# Sequence changes in a minibinder against a Burkholderia helix-turn-helix protein

The target is a helix-turn-helix domain-containing protein from Burkholderia multivorans. Its binding site is mostly helical, with an acidic stretch beside a broad nonpolar surface.

Target sequence: MTDPNHDIVPTLRMFDGVMTGLAADEIERLRKRVAELEADAEAEARLTDEPSLTNPLTPYGMLVRALRIVSGTTLMDMAKALLTTPAKLSAMEFGRAPVTPEFAFDVAAYFDALGVPCTESALRAAARAQGGEKS

The binder has 92 residues and three helices.

Starting sequence: MSRRLRRFRRILRRRIRRIRRRVKSRRGKSGMSEAQIDEMFDAVEEVLDQIMKVLAKRLDDDQIEEVYKTILQFLDALAKVLIDEEDEEDEA

Predicted structure:
Amino acid sequence: MTDPNHDIVPTLRMFDGVMTGLAADEIERLRKRVAELEADAEAEARLTDEPSLTNPLTPYGMLVRALRIVSGTTLMDMAKALLTTPAKLSAMEFGRAPVTPEFAFDVAAYFDALGVPCTESALRAAARAQGGEKS
Amino acid sequence: MSRRLRRFRRILRRRIRRIRRRVKSRRGKSGMSEAQIDEMFDAVEEVLDQIMKVLAKRLDDDQIEEVYKTILQFLDALAKVLIDEEDEEDEA
């Protein structure tokens, strides 16, 4: 005695006229979503080379690096403007030296002058996250 | 260039939402409260909005891509600091 649960085909055919239209609309919508997700995944893969762990930049360091690129400035120019050295800036970016709230304010003012305002809160938060506590 | 920027914005928003959830659900011993985590990611989103404004106005495609790669690296580094410190101590 065979179970009739595999006889759904006649039932689906009874819905053919109306359900085909609704199913076609849903398939097109899903197809568009899949295409968008695939394009996003491809772009993301190109943007995130390899998740190699060889670069020890901290969150603060990576944020500052992005801001320097956006602002069109260099590590050397930033060091001169902030009255410090490239080595000291690099140490903060690699987590070898702390970033004080006062320095983060100066960094934010520097980038504001270059056309990227409103960075202080993120810079302070990133610095706090990486060196906020030590036992 | 708005098509390329819209795609990057979608990628960034998805990455930030995923990381925010993972950091909150971690309940790590990182010393950050859930409110501090939200404050941090809100500040990050604000600065990314400012960066996006500059990208739309001033940079060529190569610079835009370099900025996005760096931003994604930043988000991944932030997640590692907030989540994976428990990796080596993750013993049941």

Every structure and binding effect described here is a computed prediction, not a measurement. Each round makes one substitution in the parent sequence, the best binder so far.

## Round 1: Ile71 to Leu

Ile71, in the binder's third helix, only grazes the target's Ala66. Leucine brings a predicted gain and is kept. It rests against Ala66, and binder Glu65 gains a salt bridge to target Arg46. Moving the side chain's branch away from the backbone probably improves the fit.

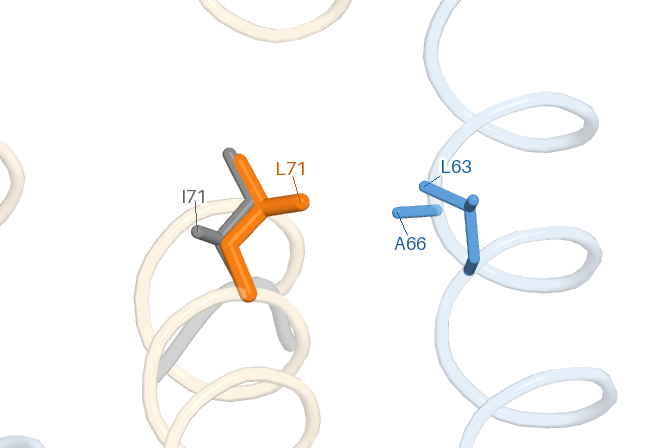
Ile71 to Leu near target Leu63 and Ala66, with the old side chain gray, the new one orange and target residues blue. Throughout, dashed lines are the polar contacts of just the one model drawn; the discussion ignores those that don't recur across predictions.

## Round 2: Val67 to Tyr

One turn earlier, binder Val67 lies against target Ile69 and Val70. Tyrosine causes a large predicted loss, so valine stays. The variant cannot be placed reliably on the target, perhaps because the ring needs too much room.

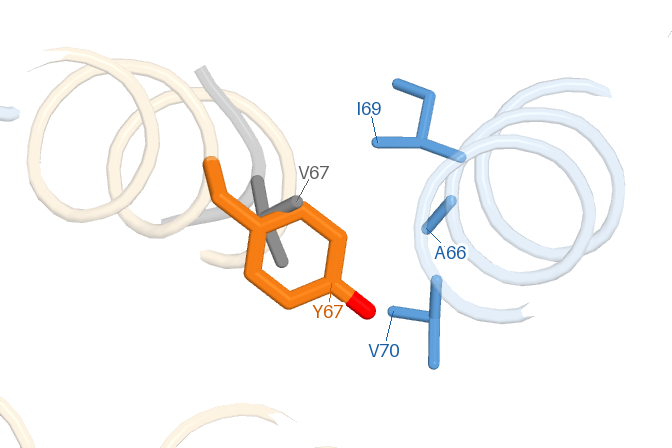
Val67 to Tyr beside target Ala66, Ile69 and Val70.

## Round 3: Gln63 to Met

Gln63, early in the binder's third helix, brushes target Ile69. With methionine, predicted binding is reduced, and the substitution is dropped. The Ile69 contact remains marginal, while binder Glu65, Thr70 and Leu72 lose interactions with target Arg46, Met62 and Leu47, respectively. The cost may be indirect.

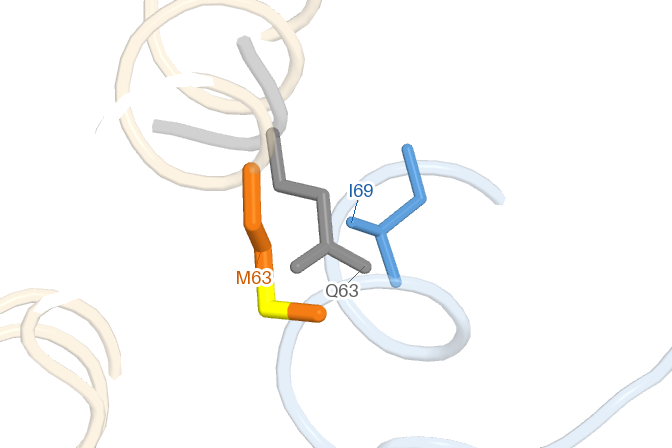
Gln63 to Met next to target Ile69.

## Round 4: Arg15 to Phe

In the binder's first helix, Arg15 forms a salt bridge with target Glu44. Phenylalanine leaves predicted binding essentially unchanged and is not adopted. The ring finds no lasting partner, the binder shifts, and its Arg10 and Arg14 lose their bridges to target Asp40. These charge pairs may contribute little overall.

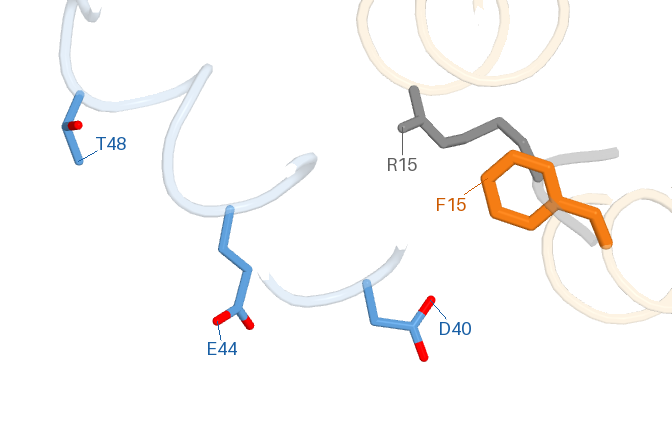
Arg15 to Phe with target Asp40, Glu44 and Thr48.

## Round 5: Ala77 to Phe

Ala77, in the binder's third helix, sits against target Pro59 and Met62. Phenylalanine is predicted to destabilize the complex severely and is discarded. No dependable bound arrangement emerges, suggesting that a space suited to a methyl group cannot take a ring.

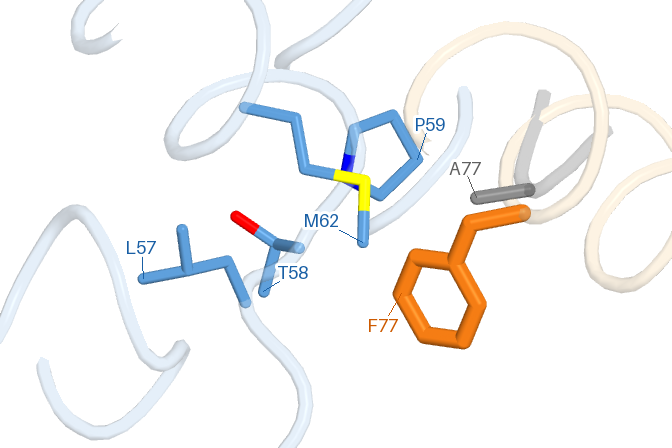
Ala77 to Phe near target Leu57, Thr58, Pro59 and Met62.

## Round 6: Thr70 to Tyr

Midway along the same helix, binder Thr70 touches target Met62, Arg65 and Ala66. Tyrosine is predicted to be helpful and joins the parent sequence. It keeps those contacts and reaches target Ile69, while binder Tyr68 meets target Leu47. A larger side chain plausibly buries more nonpolar surface here.

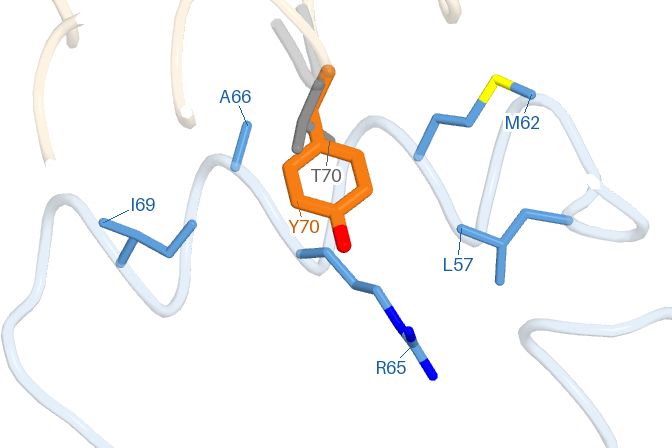
Thr70 to Tyr with target Met62, Arg65, Ala66 and Ile69.

## Round 7: Glu65 to Gln

Binder Glu65, also in the third helix, pairs with target Arg46 and leans on Leu47. Its neutral counterpart, glutamine, is predicted to be harmless but is not retained. The Leu47 contact survives without the salt bridge, so that charge pair appears dispensable.

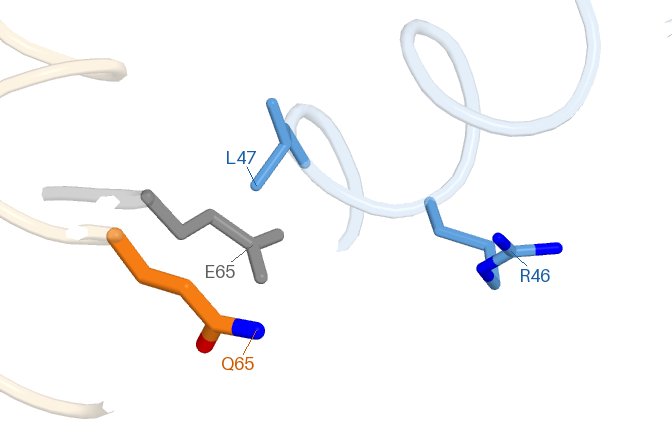
Glu65 to Gln beside target Arg46 and Leu47.

## Round 8: Gln73 to Tyr

Further along, binder Gln73 hydrogen bonds to target Asn55 and touches Met62. Predicted binding is about the same with tyrosine, so glutamine remains. The ring holds on to Met62 but loses the hydrogen bond, and binder Leu55 meets target Val70. These changes may offset each other.

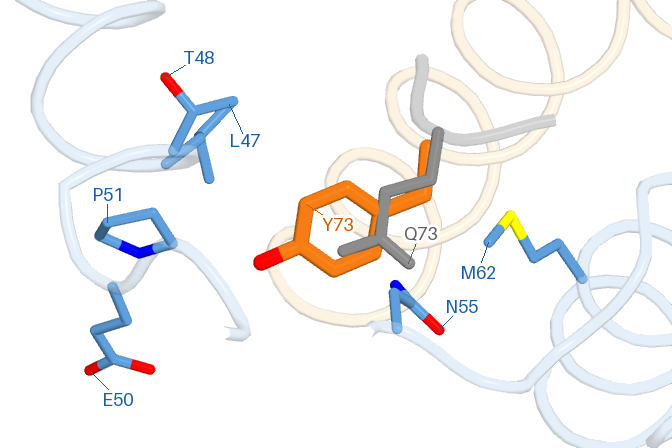
Gln73 to Tyr among target residues including Asn55 and Met62.

## Round 9: Phe74 to Leu

Phe74, in the binder's third helix, nestles among target Pro59, Leu63 and Ala126. Leucine is predicted to be very harmful and is rejected. It still touches Pro59 and Leu63 and adds Met62, but loses Ala126. The larger ring probably fills the space between these target helices more completely.

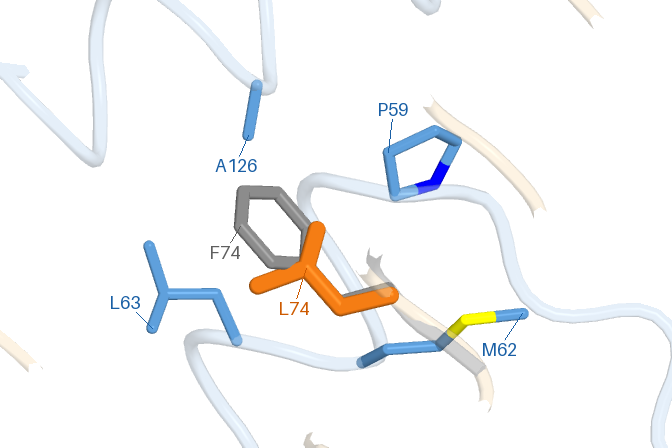
Phe74 to Leu with target Pro59, Met62, Leu63 and Ala126.

## Round 10: Gln50 to Gly

In the binder's second helix, Gln50 rests on Pro117 in a target loop. Glycine gives a predicted loss and is set aside. It makes no consistent target contact, although binder Ile11 gains one with target Ala43. Both the missing side chain and glycine's tendency to loosen helices could contribute.

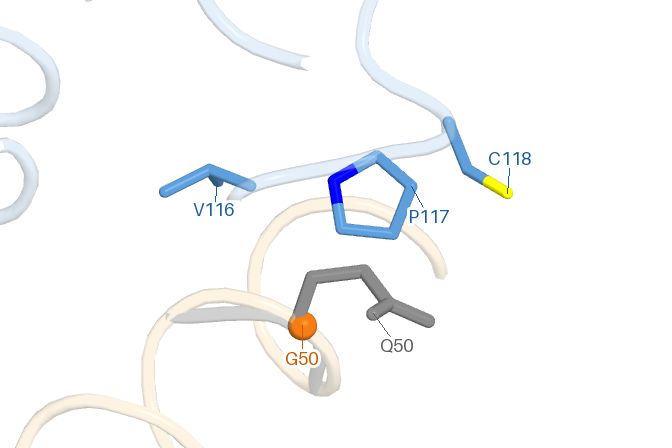
Gln50 to Gly near target Val116, Pro117 and Cys118.

## Round 11: Lys69 to Tyr

Back in the third helix, binder Lys69 lies along target Leu47 and forms a salt bridge with Glu50. Tyrosine yields no clear predicted gain or loss, and lysine stays. The ring merely skims target Leu47 and Asn55, suggesting that this salt bridge is also optional.

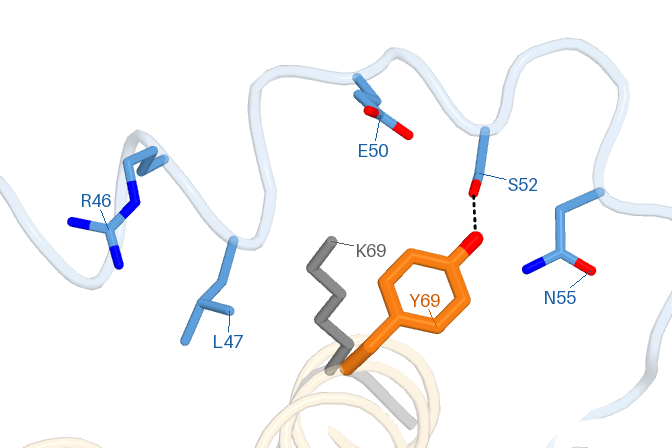
Lys69 to Tyr with target Leu47, Glu50 and Asn55.

## Round 12: Val47 to Ala

Val47, in the binder's second helix, contacts target Thr119 and Ala122. Alanine is predicted to stabilize the complex and is carried forward. It keeps only Thr119, but binder Arg7 and Ile11 now reach target Ala43, and binder Arg58 hydrogen bonds to the backbone of target Leu114. The smaller, helix-favoring residue may let the whole binder settle more comfortably.

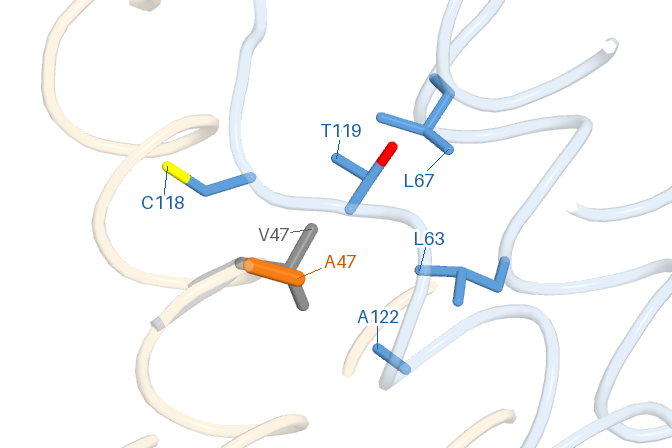
Val47 to Ala among target residues including Thr119 and Ala122.

## Round 13: Gln50 to Ser

Binder Gln50 now touches both Pro117 and Cys118 in the target loop. With serine, predicted binding is unchanged, and the parent sequence stands. Serine contacts Pro117 and hydrogen bonds to its backbone, while binder Phe74 loses target Ala126. Unlike glycine, this short residue still engages the loop, which may be enough.

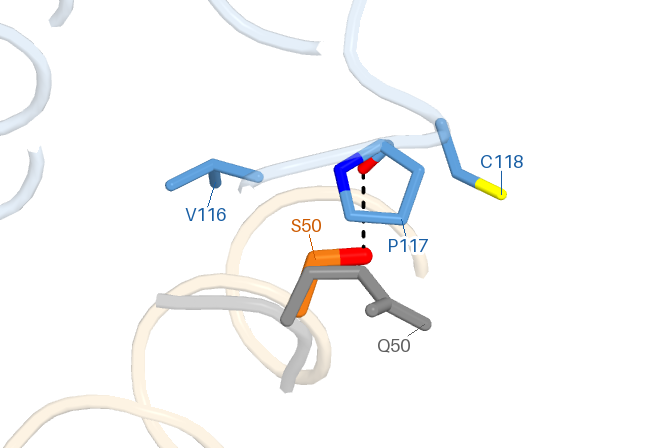
Gln50 to Ser beside target Val116, Pro117 and Cys118.

## Round 14: Tyr68 to Val

Tyr68, in the binder's third helix, leans on target Leu47. Valine is predicted to be harmless, though it is not kept. It hardly reaches Leu47, and binder Arg7 loses target Ala43. The ring seems to add little here.

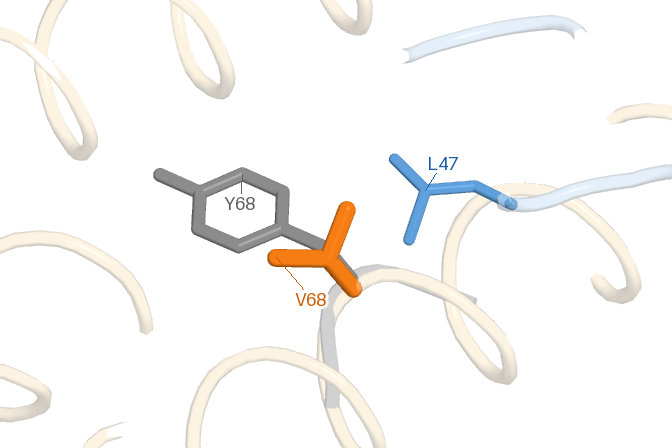
Tyr68 to Val next to target Leu47.

## Round 15: Leu72 to Ala

One turn on, binder Leu72 also contacts target Leu47. Alanine reduces predicted binding, so leucine remains. The methyl group scarcely meets Leu47. Despite new contacts elsewhere, binder Arg7 and Ile11 lose target Ala43, and binder Arg58 loses a hydrogen bond to the backbone of target Val70. Leucine's nonpolar reach likely helps hold the binder in position.

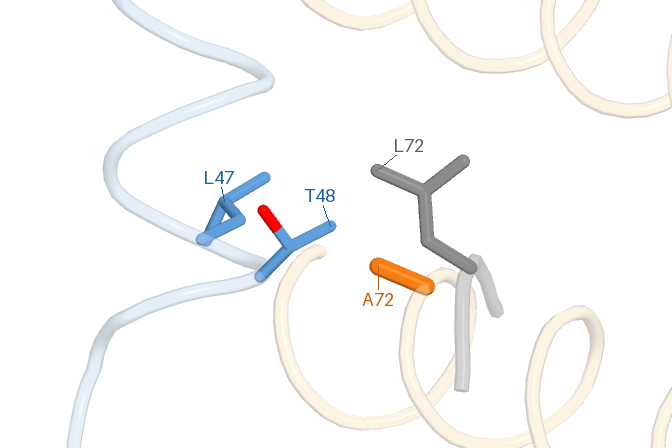
Leu72 to Ala near target Leu47 and Thr48.

## Round 16: Tyr70 to Ile

Binder Tyr70 spans target Met62, Arg65, Ala66 and Ile69. Predicted binding holds steady with isoleucine, and tyrosine stays. Isoleucine gives up Ile69 but keeps the others, while binder Phe74 gains target Met62. Tyrosine's advantage over threonine may therefore come from added nonpolar surface, with neither a ring nor the Ile69 contact required.

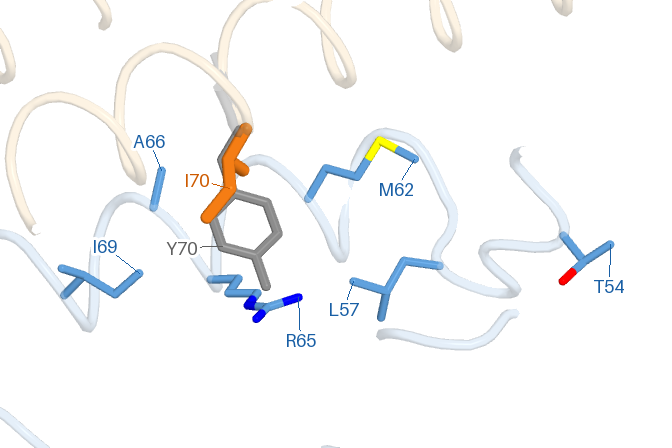
Tyr70 to Ile with target Met62, Arg65, Ala66 and Ile69.

## The design with Val47 to Ala, Thr70 to Tyr and Ile71 to Leu

The best design comes from round 12. Together, its three substitutions give a large predicted gain over the start.

Final sequence: MSRRLRRFRRILRRRIRRIRRRVKSRRGKSGMSEAQIDEMFDAVEEALDQIMKVLAKRLDDDQIEEVYKYLLQFLDALAKVLIDEEDEEDEA

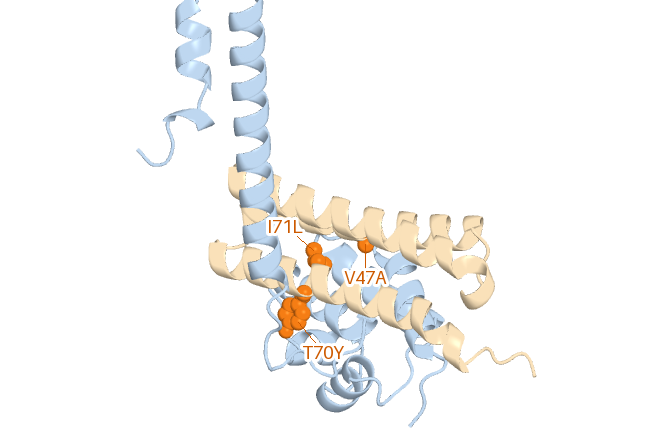
The final complex, with the target pale blue, the binder pale orange and the substituted Ala47, Tyr70 and Leu71 side chains as orange spheres.

## What this target wants from a binder

The predictions favor nonpolar side chains of well-matched size, especially along the binder's third helix. They prefer phenylalanine at 74 against target Pro59 and Leu63, leucine at 71 against Ala66, and leucine at 72 against Leu47. At binder position 70, tyrosine or isoleucine covers the target surface around Met62 and Ala66.

In the second helix, they favor alanine at 47, facing target Thr119, and glutamine or serine at 50, facing the Pro117 loop. The salt bridges from binder positions 15, 65 and 69 can each be given up with little predicted effect.

The largest predicted losses come from putting aromatic rings in place of binder Val67 or Ala77, which appear to need compact side chains, and from shrinking Phe74 to leucine. The predictions also argue against alanine at 72, glycine at 50 and methionine at 63.